# Lab notes: a minibinder against a TonB C-terminal domain

## The two chains

Target, a TonB C-terminal domain-containing protein from Rheinheimera sp. SA_1 (possibly one domain of it): MLTVSIFTVSACHSIDATQSAANSNIQYLDLSEPAKKSLFENYWQVKYRKEPRYPRAAALNGISGCTELAVGINTEGKVSHYKVIKSYPAGVFDQNAIEAILAWRYTPTATNQNLQPVLTTLQLDFMVSDVKNSAEATAICTKTNTSAVGSGV

Starting minibinder, 70 residues: MDLKSFFNELKKKHPKYNFKVVPYEDDGFISLAIDQKPDGRIILLVISLDKDNDYSKIFKKVEKILEKLR

Computed backbone of the complex, before any changes:
């Protein structure tokens, strides 16, 4: 099975990223572990972040939530690989989060002259003022993920 | 308070965030993109508008949400 995780070199993980179909040999520096996540800013900085769209039905129904993604930033500063690693409510915000991050752009920092591709994690939060699922959304979406995506996976 | 004052006060009181009004398809809401500098979380916040459309009231709602992020 060609499942490639952007967090591990172990087999059986796949990355569903249409932009990278022709370039399958990206070797990412894995910064997705919580202890390594702050190192991301040594390599890439945001040039442009397209905001996600809020699903209309979720807004009308008072539903807040989040999507956390593992992402691979390639040598061009684009998201080339991604995987949903947290989704609340399940499946509600993921498509809109994915559509946004595929338009995001990064520039290399001064300490990244080699254009090192990296894996990191990103969370997009979706909040509505008249929230009906406040307790559960807060518990799940503000909780820091303590397991690295590549840990044991 | 008006929209200009609303954003100026948000930026003044919460300088670690960037705020942007985002077009939204339903006129019953105002939509804000909120980023934490530098390259922190991105939050898309939709705020239900009522007949009052009082930006002081909306400001308080935004601050309550920002408190939950801490």
């Amino acid at each position: 099975m060609l499942t490639v995780s952007i967090f591990t070199v172990s087999a059986c993980h796949s990355i569903d990223a249409t932009q990278s179909a022709a370039n399958s040999n990206i070797q990412y520096l894995d910064l997705s572990e919580p202890a390594k996540k702050s190192l991301f800013e040594n390599y890439w900085q945001v040039k442009y972040r397209k905001e996600p769209r809020y699903p209309r039905a979720a807004a009308l129904n008072g539903i807040s939530g989040c999507t956390e993604l593992a992402v691979g930033i390639n040598t061009e500063g684009k998201v080339s690989h991604y995987k949903v690693i947290k989704s609340y409510p399940a499946g509600v915000f993921d498509q809109n989060a994915i559509e946004a991050i595929l338009a995001w752009r990064y520039t290399p920092t001064a300490t990244n002259q080699n254009l090192q591709p990296v894996l990191t994690t990103l969370q997009l939060d979706f909040m509505v003022s008249d929230v009906k699922n406040s307790a559960e959304a807060t518990a799940i979406c503000t909780k820091t993920n303590t397991s690295a995506v590549g840990s044991g996976v | 308070m008006d929209l200009k004052s609303f954003f100026n006060e948000l930026k003044k009181k919460h300088p670690k965030y960037n705020f942007k009004v985002v077009p939204y398809e339903d006129d019953g809401f105002i939509s804000l993109a909120i980023d934490q500098k530098p390259d922190g979380r991105i939050i898309l916040l939709v705020i239900s508008l009522d007949k009052d459309n009082d930006y002081s009231k909306i400001f308080k709602k935004v601050e309550k949400i920002l408190e939950k992020l801490r």

## The site

The binder lies along an exposed target strand, Gln123 to Val128, and the loop that continues to Asp130. Binder strand 3 pairs with it: the backbones of Ile42, Leu44 and Val46 hydrogen-bond to the backbones of Asp125, Met127 and Ser129. Around this seam, the target offers greasy surface (Ala59, Leu60, Trp104, Leu124, Phe126, Met127), a loop rich in positive charge (Arg49, Lys50, Arg53, with Arg56 just beyond) and a few acids (Glu51, Asp125, Asp130).

The structures here are computed models, and each effect on binding is likewise a computational call, drawn from how a structure prediction model scores the interface; nothing is measured. Each mutant is compared with the baseline, the best design so far, and replaces it only if it is superior by the score.

## The 20s loop and Arg41

The first mutant carries two swaps, Tyr24 to Asn and Arg41 to Asn. In the baseline, Tyr24, in the loop after strand 1, packs on the target's Tyr54 and its side chain hydrogen-bonds to that residue's backbone. Arg41, at the start of strand 3, forms a salt bridge with Asp125. The double mutant is inferior by the score. Asn24 has no steady target contact, Asn41 only grazes Arg49 and Gln123, and the whole pose shifts. Asparagine is small and uncharged, so it probably replaces neither the aromatic contact nor the charge pair, but the two losses cannot be told apart here.

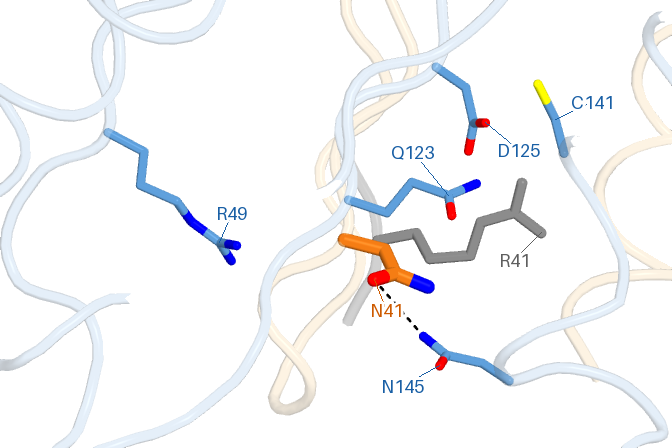
Close-up of Arg41 to Asn, with the old side chain in gray, the new one in orange and the target's residues, including Arg49, Gln123 and Asp125, in blue. Each close-up shows one of several predicted models, with close polar atoms joined by dashes; only those that persist from model to model count as bonds in the text.

The next mutant has one swap, Tyr24 to Met, at the residue that holds Tyr54 by packing and a hydrogen bond. It is a poorer predicted binder. Met24 makes only slight contact with Tyr54. Methionine is greasy but has neither an aromatic ring nor a hydroxyl, which may be why it falls short.

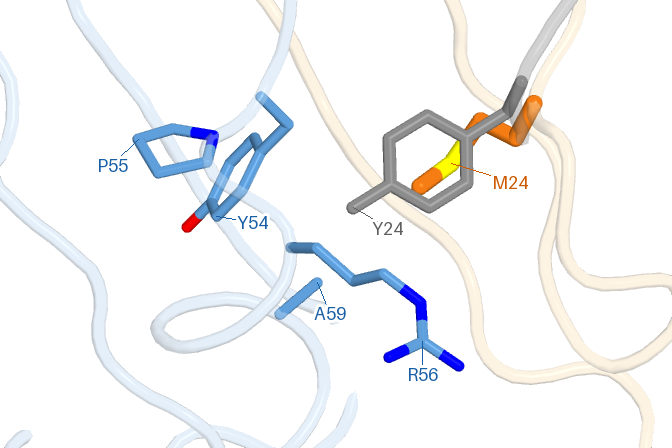
Close-up of Tyr24 to Met, with target residues Tyr54, Pro55, Arg56 and Ala59.

Now Glu25 to Pro, one step along the loop. Glu25 makes only marginal contact with the target's Arg56 in this baseline. The calculation sees essentially no change, and the baseline stays. Pro25 has no steady contact, while the neighbors rearrange: Asp27 takes over the salt bridge with Arg56 from Asp26, and Tyr24 packs on Arg53 instead of Tyr54. Little was held at position 25, so little may be lost.

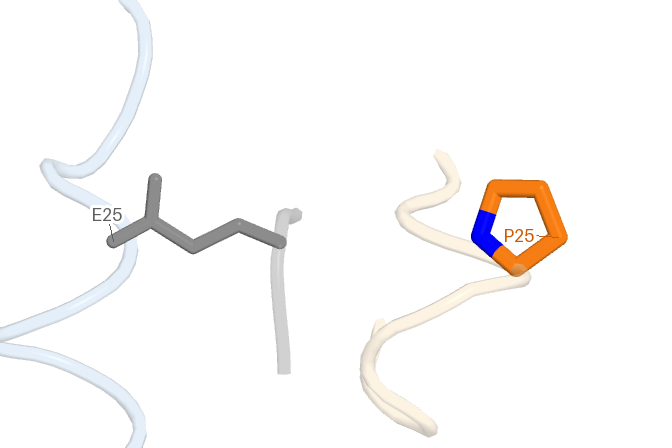
Close-up of Glu25 to Pro, with the old binder laid onto the new pose; no target residue is close enough to be drawn.

Another pair follows: Glu25 to Val and Arg41 to Lys. Glu25 is still marginal, and Arg41 still bridges to Asp125. The pair is disfavored by the calculation. Lys41 keeps the salt bridge with Asp125, and the binder's Lys51 gains one with Asp130, so a missing charge pair is not the explanation. Tyr24, however, loses both its packing and its hydrogen bond at Tyr54, which may account for the drop. Which swap disturbs it is unresolved.

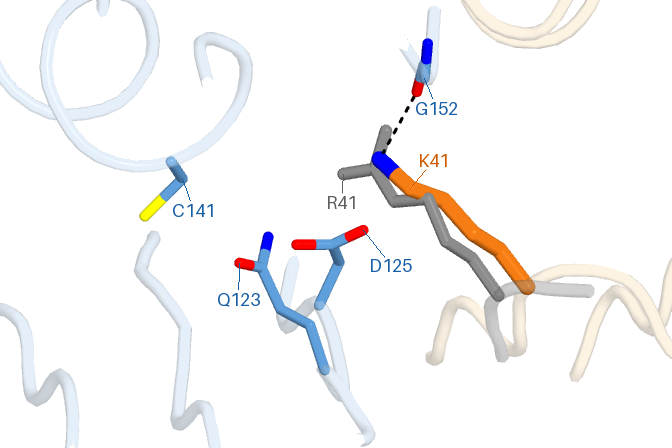
Close-up of Arg41 to Lys, with target residues Gln123, Asp125, Cys141 and Gly152.

## Position 42 on strand 3

The next swap is Ile42 to Asn, in the middle of the pairing strand. Ile42 packs on Trp104 and Leu124, and its backbone pairs with Asp125. The mutant is superior by the score and becomes the baseline. Asn42 keeps the packing and the backbone pairing, and its side chain adds a hydrogen bond to Arg49. The backbone hydrogen bond from Gly40 to Arg49 disappears. A polar side chain beside a charged arginine is a plausible source of the gain.

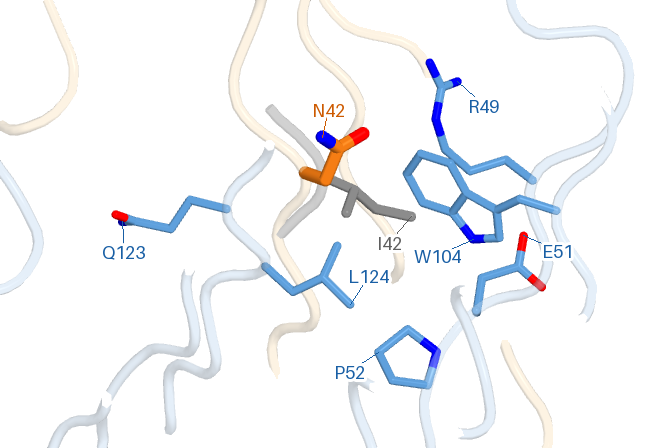
Close-up of Ile42 to Asn, with target residues Arg49, Glu51, Pro52, Trp104, Gln123 and Leu124.

## Glu25, Lys11 and Pro23

Glu25 to Pro is tried again, on the new baseline. Here Glu25 has more to do: it forms a salt bridge with Arg53 and packs on Arg56. This time the swap is predicted to impair binding. Pro25 touches nothing steadily, Tyr24 loses its contacts with Tyr54, and Phe29 no longer packs on Ala59. Proline carries no charge to offer the arginines, a likely part of the loss.

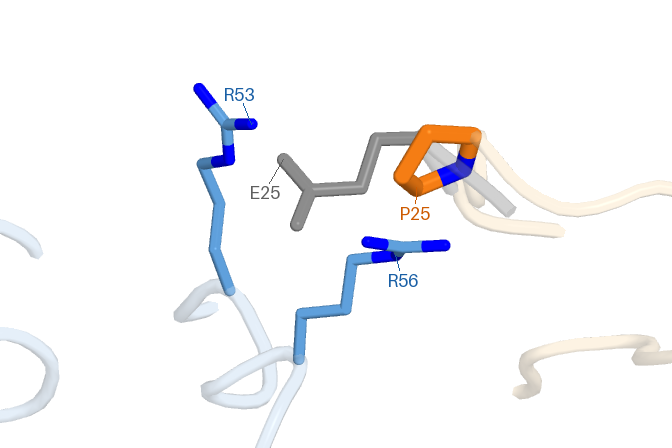
Close-up of Glu25 to Pro on the newer baseline, with target residues Arg53 and Arg56.

A double mutant then changes Lys11 to Arg, in helix 1, and Pro23 to Glu, in the loop beside Tyr24. Neither old residue has a steady target contact. The mutant is far inferior by the score. The new side chains do not touch the target either, yet the pose shifts: Tyr24 moves from Tyr54 to Arg53, and Glu25 and Asp26 stop packing on Arg56. The direct contacts do not explain the size of the drop, nor which swap causes it.

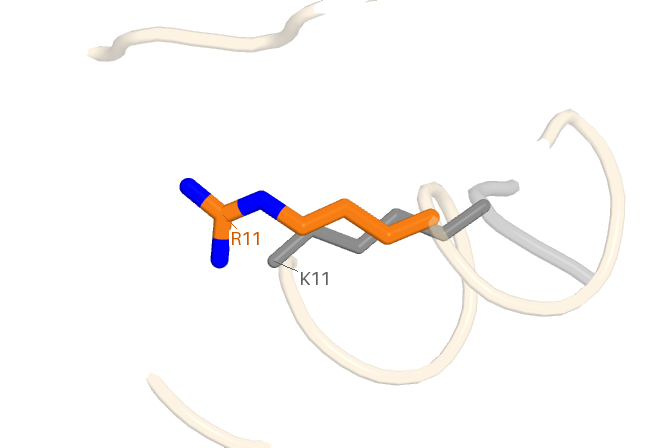
Close-up of Lys11 to Arg; no target residue is close enough to be drawn.

## Phe29 on strand 2 and Ile65 on helix 2

Phe29 to Trp comes next. Phe29 packs on the target's Ala59 and Leu60. The swap is disfavored by the calculation. Trp29 still packs on both residues, but Glu25 and Asp26 lose their packing on Arg56, and Asn42 loses Leu124. The bulkier ring may fit less easily among its neighbors.

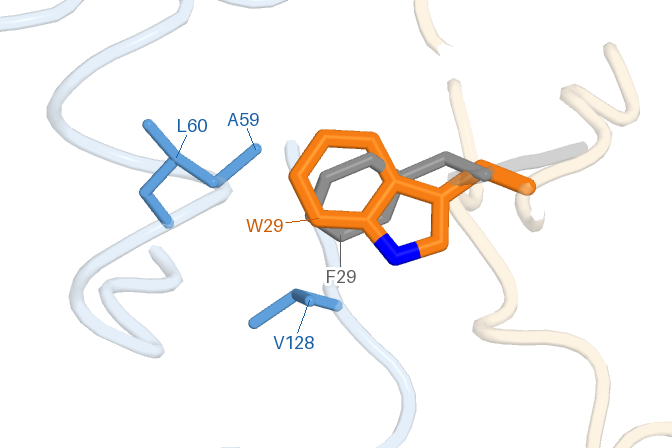
Close-up of Phe29 to Trp, with target residues Ala59, Leu60 and Val128.

The same swap returns with a partner, Ile65 to Val. Phe29 has the contacts just described, and Ile65, on helix 2, makes only light contact with Met127. This pair, too, is a poorer predicted binder. Trp29 now packs on Ala59 alone, Val65 touches Met127 as lightly as isoleucine did, and Tyr24 loses its hydrogen bond to Tyr54. Since the tryptophan is already unfavorable alone, it may drive this result; the valine's own effect is not isolated.

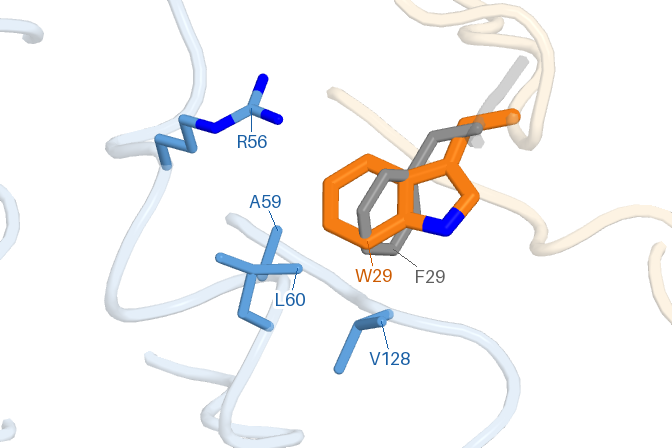
Close-up of Phe29 to Trp in the double mutant, with target residues Arg56, Ala59, Leu60 and Val128.

## Arg41, Lys61, Tyr24 and Ile43

Two swaps come together: Arg41 to Tyr and Lys61 to Arg. Arg41 bridges to Asp125, and Lys61, on helix 2, bridges to Asp130. The mutant is a far poorer predicted binder. Tyr41 finds no steady contact, Arg61 hydrogen-bonds to the backbone of Ser129 instead of pairing with Asp130, and the pose shifts. Two charge pairs vanish at once, which probably hurts, though the swaps cannot be weighed separately.

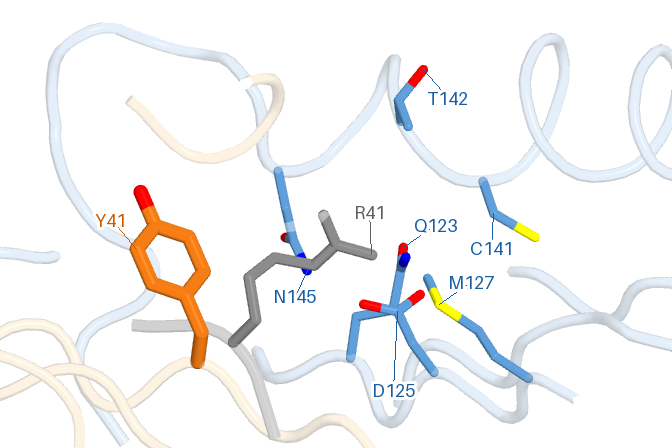
Close-up of Arg41 to Tyr, with target residues Gln123, Asp125, Met127, Cys141, Thr142 and Asn145.

Tyr24 to Pro tests the loop tyrosine again, with its packing and hydrogen bond at Tyr54. The swap is predicted to impair binding. Pro24 has no steady target contact, and the packing of Glu25 on Arg56 and of Val46 on Val128 goes too. Like methionine, proline lacks the aromatic ring and hydroxyl.

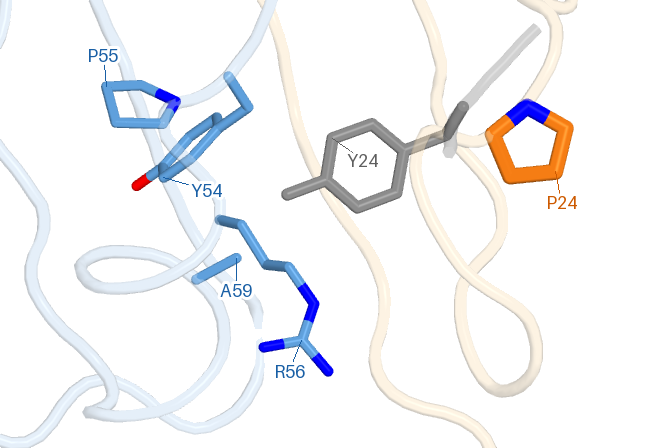
Close-up of Tyr24 to Pro, with target residues Tyr54, Pro55, Arg56 and Ala59.

Then Ile43 to Ser, on strand 3. Ile43 packs on Asp125 and Met127. The mutant is far inferior by the score. Ser43 only brushes Arg49 and Gln123, and the pose shifts. Tyr24 and Leu44 pick up new contacts, with Pro52 and Arg53 and with Trp104 respectively, but Asp26 loses its salt bridge with Arg56. Serine is small and polar, a weak substitute for a greasy side chain against Met127.

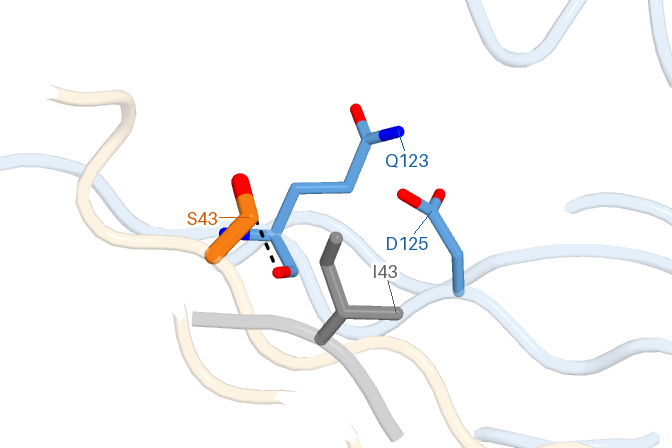
Close-up of Ile43 to Ser, with the old binder laid onto the new pose and target residues Gln123 and Asp125.

## Charged positions 25, 41 and 20

Glu25 to Lys reverses the charge of the residue that bridges to Arg53 and packs on Arg56. It is disfavored by the calculation. Lys25 sits close to Arg53, positive beside positive, and repulsion is the likely reason. Tyr24 also stops packing on Tyr54, and Val46 on Val128.

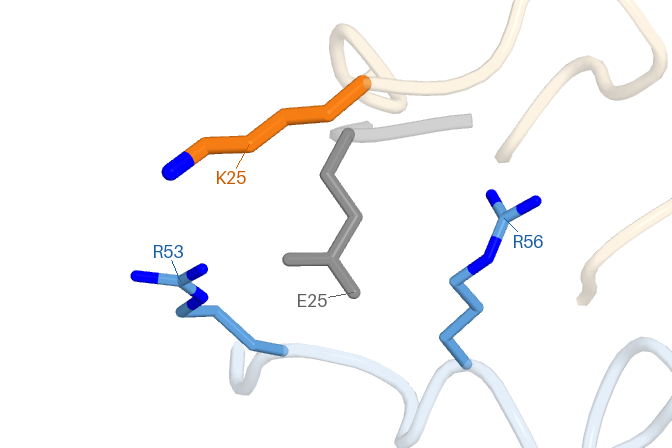
Close-up of Glu25 to Lys, with target residues Arg53 and Arg56.

Arg41 to Leu changes the Asp125 partner with nothing else altered. It is far inferior by the score. Leu41 merely grazes Arg49, and the packing of Glu25 on Arg56 and Val46 on Val128 is lost. A greasy side chain cannot pair with the aspartate's charge, which probably matters here.

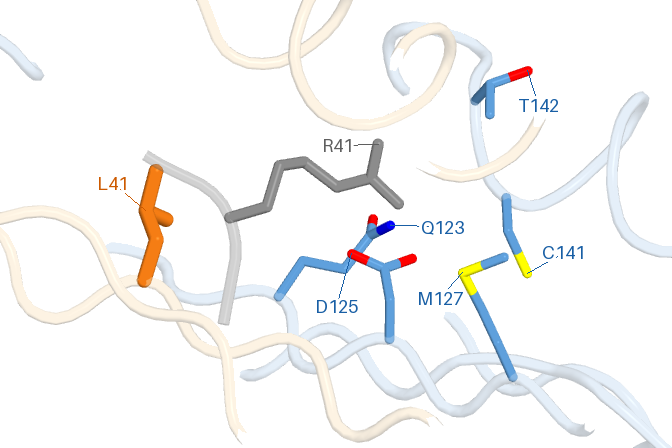
Close-up of Arg41 to Leu, with target residues Gln123, Asp125, Met127, Cys141 and Thr142.

Lys20 to His concerns strand 1, where Lys20 packs on Glu51 and forms a salt bridge with it. The swap is predicted to impair binding by a wide margin. His20 scarcely reaches Glu51, and a new salt bridge between the binder's Lys51 and Asp130 does not make up for it. Histidine is shorter than lysine and mostly uncharged at neutral pH, so it is likely a poor partner for the glutamate.

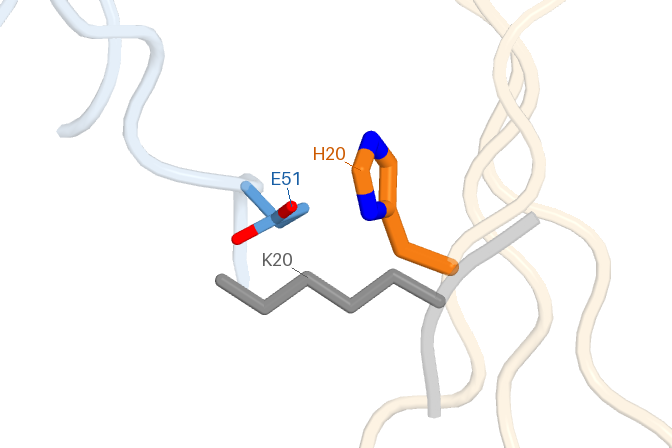
Close-up of Lys20 to His, with target residue Glu51.

## Positions 42, 45 and 29

The next mutant pairs Asn42 to Leu with Leu45 to Ala, both on strand 3. Asn42 hydrogen-bonds to Arg49 and packs on Trp104 and Leu124; Leu45 packs on Met127 and Val128. The pair is favored by the calculation and becomes the baseline. Leu42 gives up the hydrogen bond but packs on Arg49 and Trp104, while Ala45 touches Met127 only lightly. Nearby, Asp39 gains contacts with the target's Val46, and Gly40 regains its backbone hydrogen bond to Arg49. Greasy packing at 42 may offset the lost polar contact, but the credit cannot be divided between the swaps.

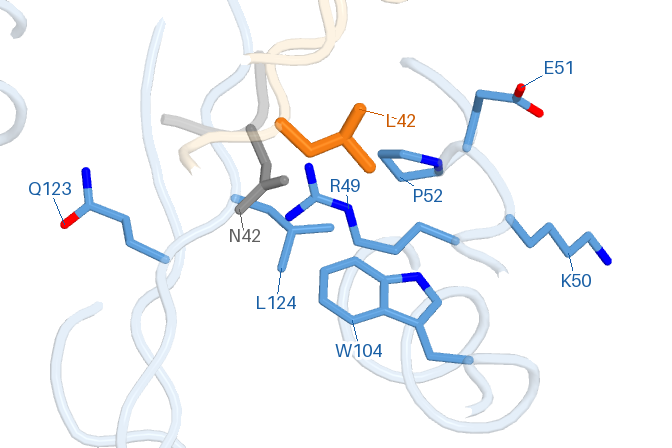
Close-up of Asn42 to Leu, with target residues Arg49, Lys50, Glu51, Pro52, Trp104, Gln123 and Leu124.

Phe29 to Trp is now combined with Leu42 to Asn. Phe29 packs on Ala59 and Leu60, Leu42 on Arg49 and Trp104. The mutant is a far poorer predicted binder. Asn42 recovers its hydrogen bond to Arg49 and still packs on Trp104, but Trp29 exchanges Leu60 for Val128, and Glu25 and Asp26 lose Arg56. The bulk of tryptophan may again be a factor; how much the asparagine contributes is unknown.

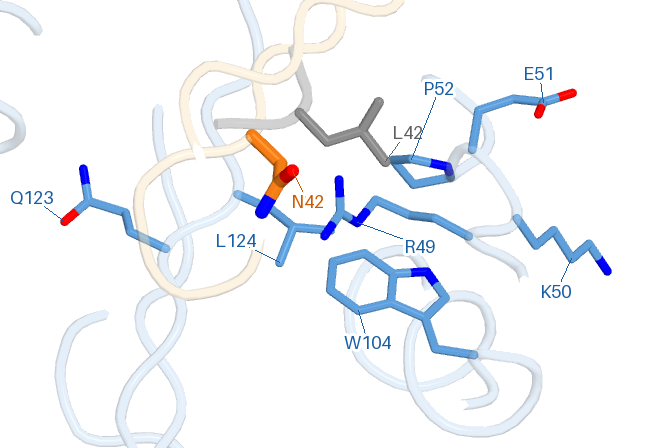
Close-up of Leu42 to Asn, with target residues Arg49, Lys50, Glu51, Pro52, Trp104, Gln123 and Leu124.

## The design at the end

The best design is therefore the mutant with Leu42 and Ala45. Those are its only two differences from the starting sequence, and it is a far better predicted binder than that start.

Final design: MDLKSFFNELKKKHPKYNFKVVPYEDDGFISLAIDQKPDGRLILAVISLDKDNDYSKIFKKVEKILEKLR

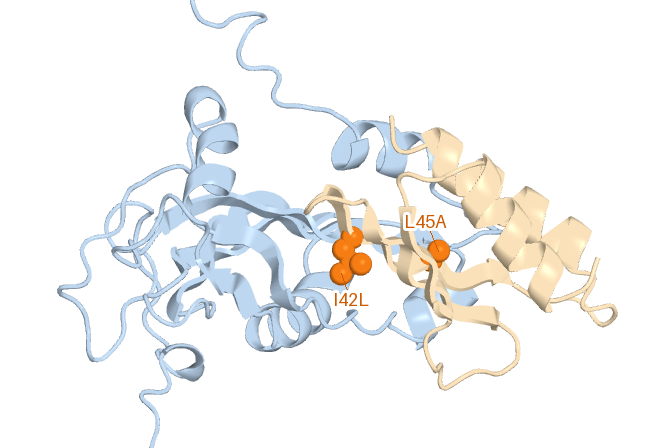
The whole final complex, with the target in pale blue, the binder in pale orange and the side chains that differ from the start as orange spheres.

## What this target wants from a binder

The predictions favor a strand that pairs with the target from Asp125 to Ser129, flanked by well-placed charges. On that strand, position 43 calls for a greasy side chain against Met127; serine is strongly disfavored. Position 42 is more tolerant: asparagine improves on isoleucine, and leucine does well alongside Ala45, so both polar contact with Arg49 and packing on Trp104 seem usable. Whether alanine at 45 helps by itself remains open.

Charge should complement the target. Position 20 wants lysine for Glu51, not histidine. Position 41 favors arginine facing Asp125: leucine alone is far worse, and asparagine, lysine and tyrosine appear only in losing pairs. As the lysine pair keeps the salt bridge and still loses, that bridge alone does not secure a good score. Position 25 suits glutamate near Arg53 and Arg56, and lysine there is best avoided. Proline is neutral at 25 when the glutamate makes little contact and harmful once it is engaged.

Position 24 wants tyrosine against Tyr54; methionine and proline both fall short, and asparagine does so in a pair. Position 29 prefers phenylalanine to tryptophan, even though tryptophan still reaches the same patch. Finally, residues that do not touch the target are not automatically free to change, as the Lys11 and Pro23 pair suggests.